Nanobody variants against a bacterial GIY-YIG domain-containing protein

Target sequence: MGGNINWSVYIIEASDHSYYTGITTDVERRFEQHKSGPLGAKFFNGRTPLKVIYREDGHTRSTASKREIEIKKLTRLQKKAFLASHAGD

Starting nanobody, numbered sequentially along the chain: DVQLVESGGGLVQAGGSLRLSCAASGFTFRFYSMYWGRQAPGKGREWVSGISISSSIIAYASSVKGRFTISRDNAKNTLYLQMNNLKPEDTALYYCARGRSLLGPFYYWGQGTQVTVSS

In silico complex, binder last:
């Protein structure tokens, strides 16, 4: 696997219990951007990001992008089950 | 309990082929990226190949690219490794593992299946 491997895939639980999936090179900084200031995702207009409930480190930009798409194809029920399964990691 | 059980190893002549299987139980297989790794005598564990939950992302170590093919059947909870054009350097204990990302870290491993390639 070539390329820079500093990308992460993450999932945030929002105040309405919806899930936001994103990619970034710095999960902590991106969470703060979503929480406050002008750089957060539109998804958080009217929703508060509560916490990062899932992350995958060690991706390239390309693999993170493909993984984000793969996770976004899960239904909400499937995503909840996916998260519960990984909670024991 | 999480179980990963590898099979399909054996003794084969250089240039030959083997197909390895990894039967998974005790977890929701389709939610995990899966990997093959190997450990040659006296060496550390080497990542060989990884595959994402939908098979949309597949990666190989440079030493096996073009010769090995990873695949999965989520309905059968089974991971596969087709190994073609085997070389003596491929001799190792082959194991499957699960984790979050394609490149590691690895969290659970099977006991492995031995592949021995004679020259």
């Amino acid at each position: 696997m070539g390329g820079n491997i500093n990308w992460s895939v993450y999932i945030i639980e929002a105040s309405d219990h919806s899930y936001y999936t994103g990619i970034t090179t710095d999960v902590e900084r991106r969470f703060e951007q979503h929480k406050s200031g002008p750089l957060g995702a539109k998804f958080f207009n009217g929703r508060t990001p509560l916490k990062v409930i899932y992350r995958e480190d060690g991706h390239t930009r390309s693999t993170a992008s493909k993984r984000e798409i793969e996770i976004k194809k899960l239904t909400r029920l499937q995503k909840k089950a996916f998260l519960a399964s990984h909670a024991g990691d | 309990d999480v179980q990963l059980v590898e099979s399909g190893g054996g003794l084969v002549q250089a240039g030959g082929s083997l197909r390895l299987s990894c039967a998974a139980s005790g977890f929701t297989f389709r939610f995990y990226s899966m990997y093959w790794g190997r450990q040659a005598p006296g060496k550390g564990r080497e990542w060989v190949s990884g595959i994402s939950i939908s098979s949309s992302i597949i990666a190989y170590a440079s030493s096996v690219k073009g010769r090995f093919t990873i695949s999965r059947d989520n309905a059968k909870n089974t991971l596969y490794l087709q190994m073609n054009n085997l070389k003596p350097e491929d001799t190792a204990l082959y194991y499957c593992a699960r984790g979050r990302s394609l490149l590691g870290p690895f969290y659970y491993w099977g006991q492995g299946t031995q592949v021995t390639v004679s020259s």

All structures and outcomes below were computed, and none was confirmed by experiment.

1. The mutation Y32->H changed CDR1 of the starting nanobody, the initial template, which had no reliable pose from which to read contacts. This change appeared to impair predicted binding. The variant could not be placed reliably either, so no contact explained the result.

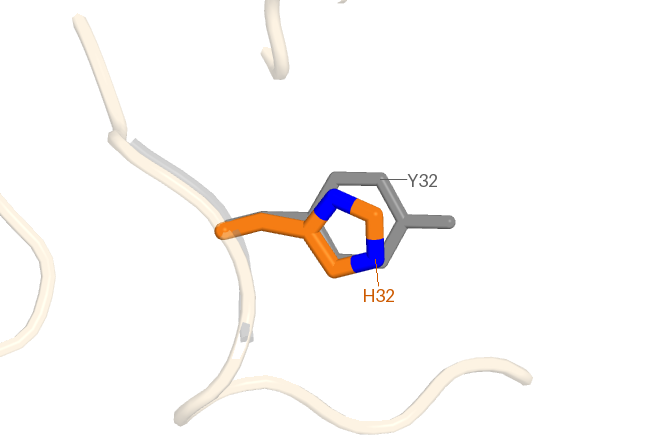
Y32->H is shown with the old side chain gray and the new one orange, and no target residue (blue elsewhere) is close enough to be drawn. These views use one predicted model apiece and draw its polar contacts as dashes; a bond that most other predictions lack is treated as absent in the text.

2. I53->M altered CDR2, where the isoleucine's contacts were likewise unknown. It appeared to improve predicted binding greatly, and the variant became the template. M53 lay against target E70, I71, L74 and F82. A long, flexible side chain probably reached into this largely hydrophobic helical patch better than a branched one.

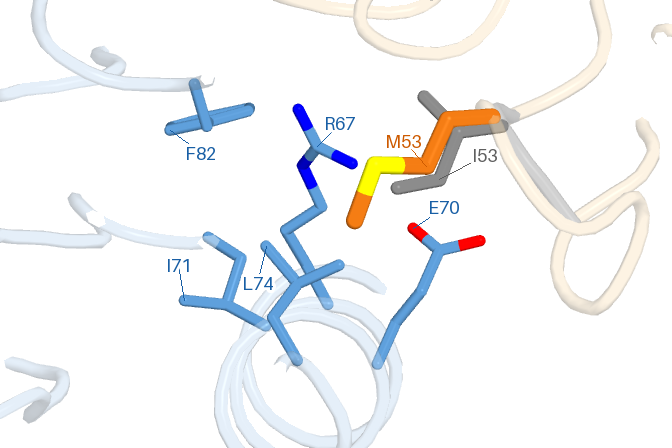
I53->M is shown with target R67, E70, I71, L74 and F82.

3. M53->A cut the side chain on that patch down to a methyl group. With it introduced, predicted affinity fell sharply. A53 only grazed target R67 and E70, and new contacts elsewhere apparently could not replace the lost hydrophobic packing.

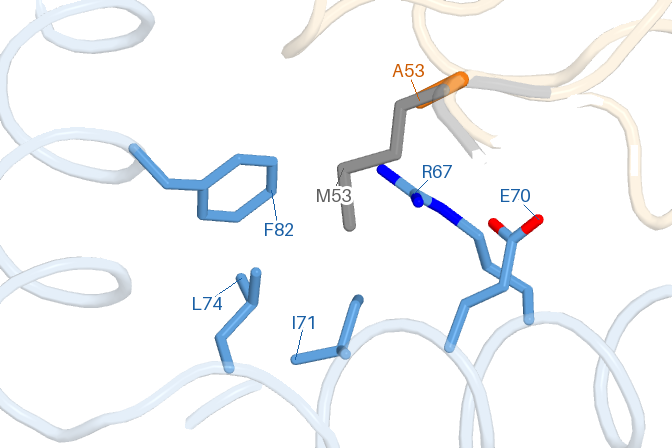
M53->A is shown with target R67, E70, I71, L74 and F82.

4. R100->I replaced a CDR3 arginine that rested on target Y54 and E56, hydrogen-bonded to the backbones of R55 and H86, and formed a salt bridge with D89. In silico, affinity declined steeply relative to the template. I100 kept only packing with target E56 and D89, and binder Y32 lost its hydrogen bond to D89. The missing polar bonds were the likely cause.

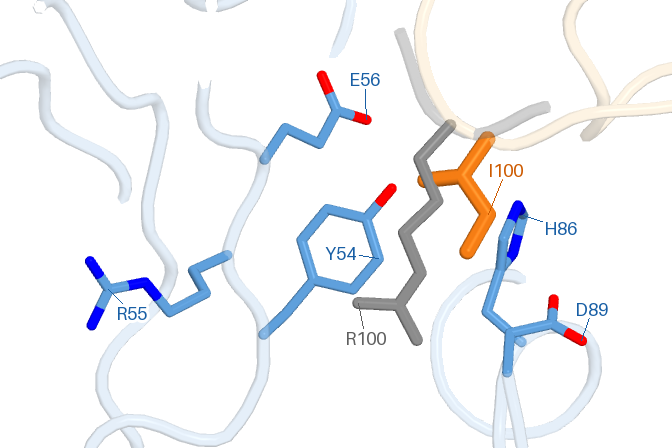
R100->I is shown with target Y54, R55, E56, H86 and D89.

5. I57->V and Y107->K came together. In CDR2, I57 had touched target T63, K66 and R67, while Y107 in CDR3 had no lasting contact. The pair appeared to enhance modeled binding, and both entered the template. V57 kept target T63 and K66, and K107 brushed D89. Binder L103 gained target H59, while binder M53 lost I71. A positive charge near D89 may have helped, but neither mutation was tested alone.

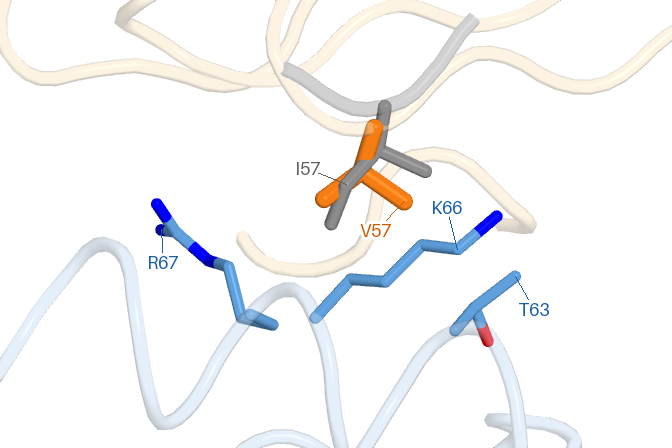
I57->V is shown with target T63, K66 and R67.

6. S54->G and S56->D replaced two CDR2 serines that hydrogen-bonded to target E70. Together they appeared to impair predicted binding. G54 retained only its backbone bond to E70. D56 made its own backbone bond there and a salt bridge with target K73, but brought a negative charge beside E70. Either that repulsion or the lost hydroxyls could have outweighed the gains.

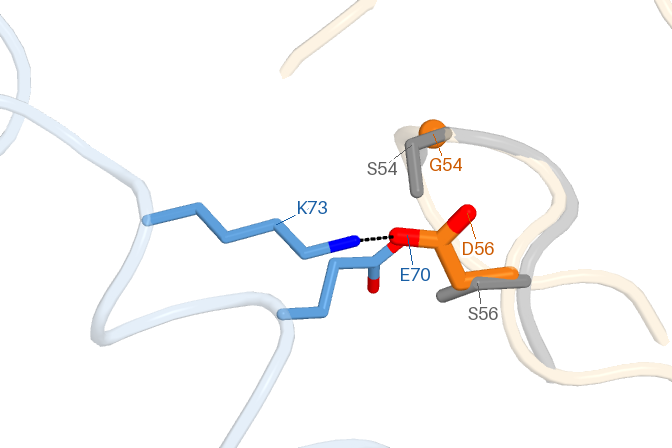
S54->G and S56->D are shown with target E70 and K73.

7. S52->N and S54->Q put amides in place of two serines bonded to target E70. With these introduced, computed affinity fell sharply, and the nanobody no longer had a reliable pose. The longer side chains may not have fitted around the glutamate, though their effects could not be separated.

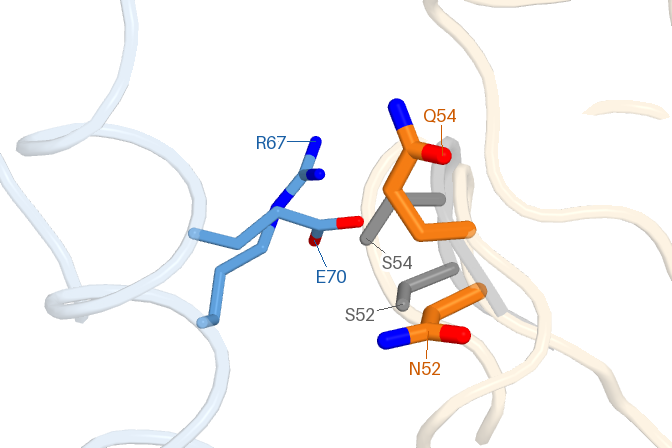
S52->N and S54->Q are shown with target R67 and E70.

8. S101->R enlarged a CDR3 residue that lay against target H59. In silico, affinity declined relative to the template. R101 only skimmed target D57, and binder L103 also lost H59, although other binder residues gained contacts. Arginine was probably too bulky to let the loop settle on the histidine.

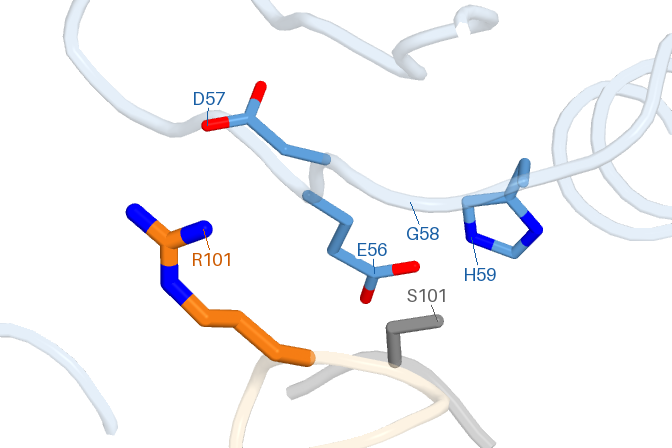
S101->R is shown with target E56, D57, G58 and H59.

9. L103->F changed the other CDR3 residue resting on target H59. It appeared to leave modeled binding about the same, and the template kept leucine. F103 touched target H59 and T63, and binder Y32 and M53 gained contacts, but binder S101 lost H59. Gains and losses may have balanced.

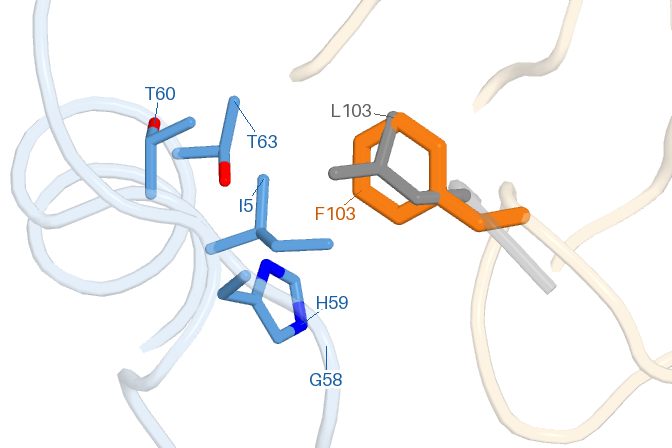
L103->F is shown with target I5, G58, H59, T60 and T63.

10. R100->V replaced the arginine bonded to target R55, H86 and D89 with a short, branched residue. It appeared to weaken predicted binding. V100 touched target Y54 and D89 without polar bonds, and binder S101 and L103 both left H59. As with isoleucine, packing seemed a poor substitute for arginine's charge and hydrogen bonds.

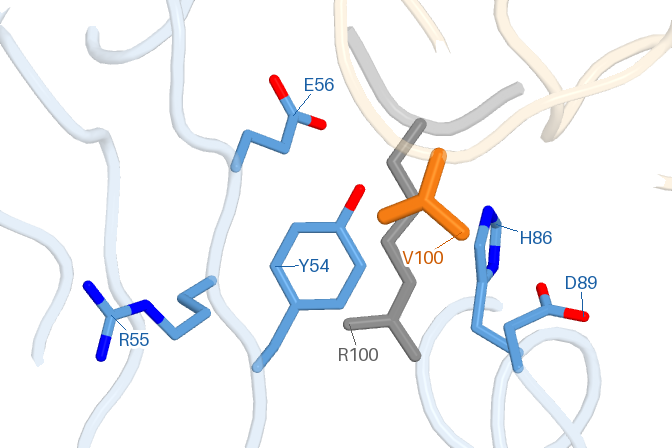
R100->V is shown with target Y54, R55, E56, H86 and D89.

11. F31->L and R100->W changed a CDR1 ring lying on target A81 and F82, along with the same arginine. With both introduced, predicted affinity dropped steeply. L31 made only glancing contacts, and binder M53 lost target F82. W100 made a backbone hydrogen bond to target Y54 and touched D89 without a salt bridge. Either mutation could have contributed to the drop.

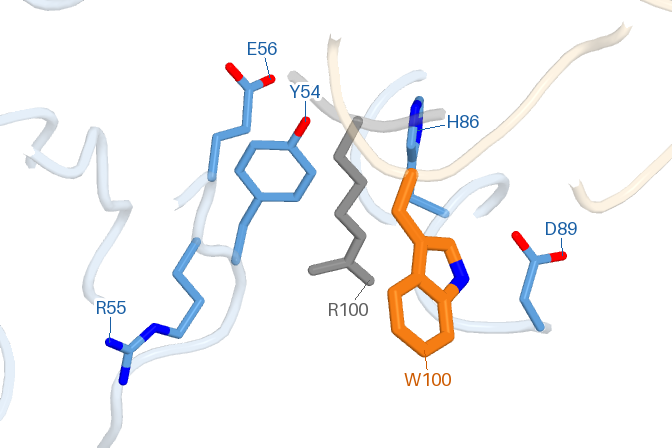
R100->W is shown with target Y54, R55, E56, H86 and D89.

12. S54->G, now alone, removed a side chain that touched and hydrogen-bonded to target E70. In silico, affinity fell below the template's. The backbone bond survived and binder S55 added another to E70, but CDR3 lost its packing on target H59. The missing hydroxyl, or a looser loop, probably cost binding, and this mutation might alone have explained variant 6.

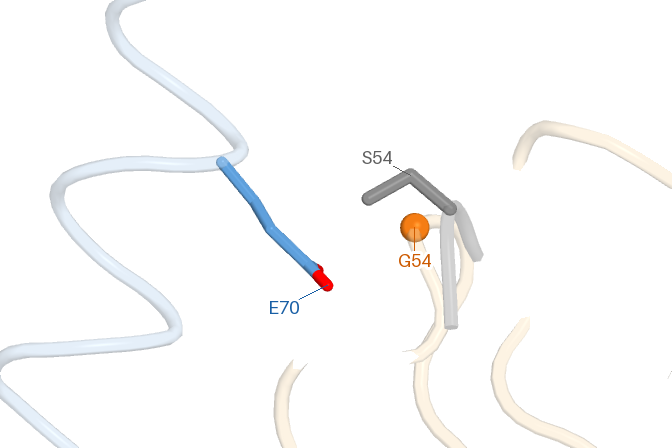
S54->G is shown with target E70.

13. L102->I moved the branch point of a CDR3 side chain that only grazed target H59 and T63. It appeared to enhance modeled binding, and the variant became the template. I102 touched the same residues just as lightly. Binder Y32 gained packing on target D89 and binder M53 regained I71, while binder R98 lost a salt bridge with D89. The local contacts did not explain the gain, which may have come from loop shape.

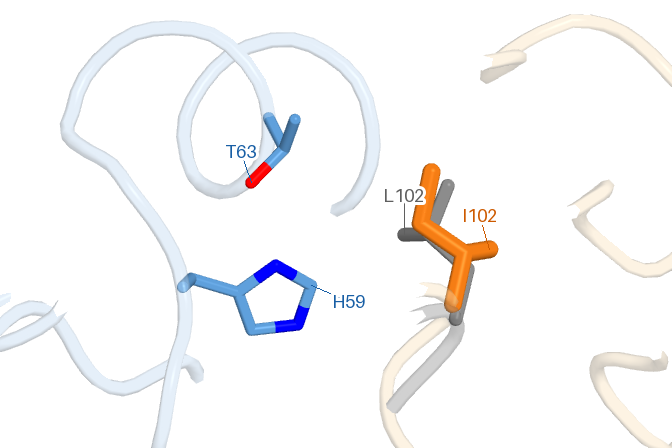
L102->I is shown with target H59 and T63.

14. I102->S made that lightly touching residue small and polar. It appeared to impair predicted binding severely. S102 had no lasting contact, binder R100 lost target Y54 and the R55 backbone, and binder Y32 lost its packing on D89. This suggested that hydrophobic bulk at 102 helped position the nearby arginine.

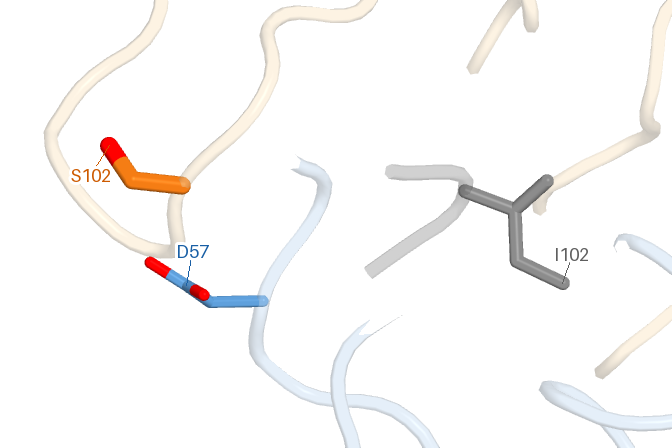
I102->S is shown with target D57.

15. S56->N replaced a hydroxyl bonded to target E70 with an amide. With it introduced, computed affinity fell. N56 lay against E70 without the hydrogen bond, presumably because the longer side chain put its donor out of position.

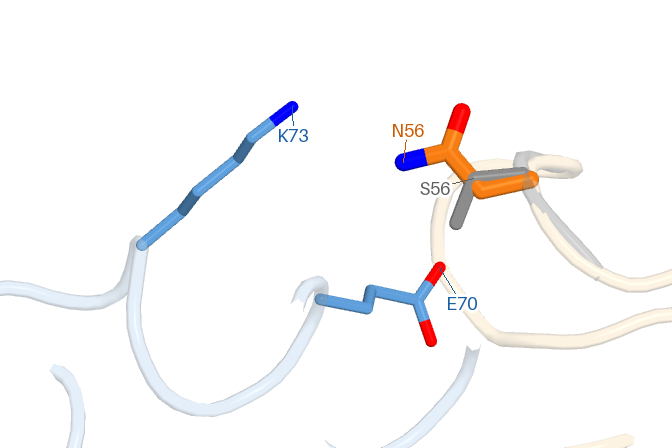
S56->N is shown with target E70 and K73.

16. S101->R was repeated on the template carrying I102, where the serine still rested on target H59. In silico, affinity declined steeply. Again R101 merely brushed target D57 and binder L103 lost H59. Binder I102 took up H59 and binder R98 regained its salt bridge, but these gains apparently did not offset the disturbance to the loop.

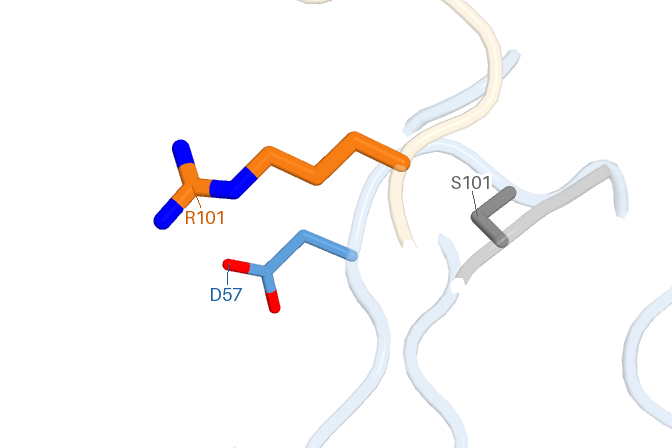
S101->R is shown with target D57.

17. S54->G and R100->Y changed the serine bonded to target E70 and the arginine bonded to target R55, H86 and D89. The pair appeared to impair modeled binding greatly. G54 kept only its backbone bond, Y100 merely lay against D89, and CDR3 lost its packing on target H59. New backbone bonds from binder S55 and S56 to E70 apparently did not compensate. Both mutations plausibly contributed, in unknown shares.

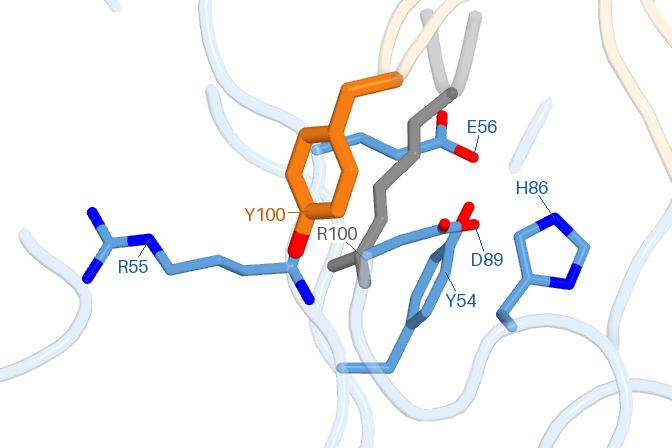
R100->Y is shown with target Y54, R55, E56, H86 and D89.

18. S56->R put a long, positive side chain where serine had bonded to target E70. It appeared to weaken predicted binding greatly. The pose shifted, and R56 lay against target D89 instead of pairing with E70. Fit around the glutamate seemed to matter more than complementary charge.

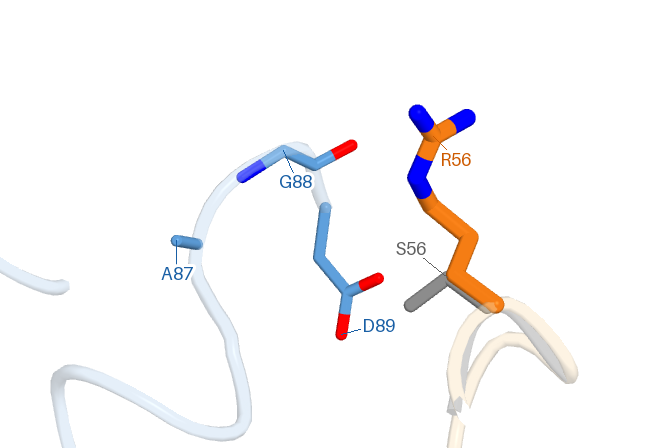
S56->R is shown with target A87, G88 and D89.

The best design was variant 13, carrying I53->M, I57->V, L102->I and Y107->K. It had a confidently modeled interface and far better predicted binding than the start.

Final sequence: DVQLVESGGGLVQAGGSLRLSCAASGFTFRFYSMYWGRQAPGKGREWVSGISMSSSVIAYASSVKGRFTISRDNAKNTLYLQMNNLKPEDTALYYCARGRSILGPFKYWGQGTQVTVSS

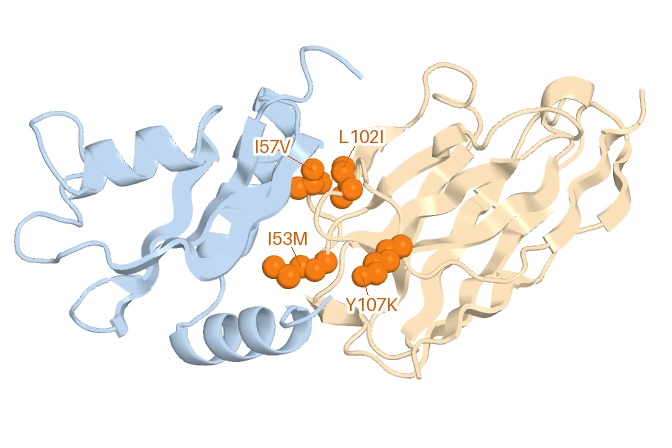
The final complex is shown with the target pale blue, the binder pale orange and the side chains that differ from the start as orange spheres.

Overall, the predictions favored a long, flexible hydrophobic residue, methionine, at binder position 53 against target I71, L74 and F82, with small hydroxyl side chains at binder 52, 54 and 56 bonding to target E70. In CDR3 they favored arginine at 100 for target D89 and the R55 and H86 backbones, a small serine at 101 beside target H59, and isoleucine at 102, while leucine and phenylalanine served about equally at 103. Binder V57 and K107 were favored as a pair, and the aromatic F31 and Y32 covered the target's C-terminal stretch. The changes predicted to cost binding were shortening M53, removing or enlarging the serine side chains around target E70, trading R100 for an uncharged residue, placing arginine at 101, and making 102 small and polar.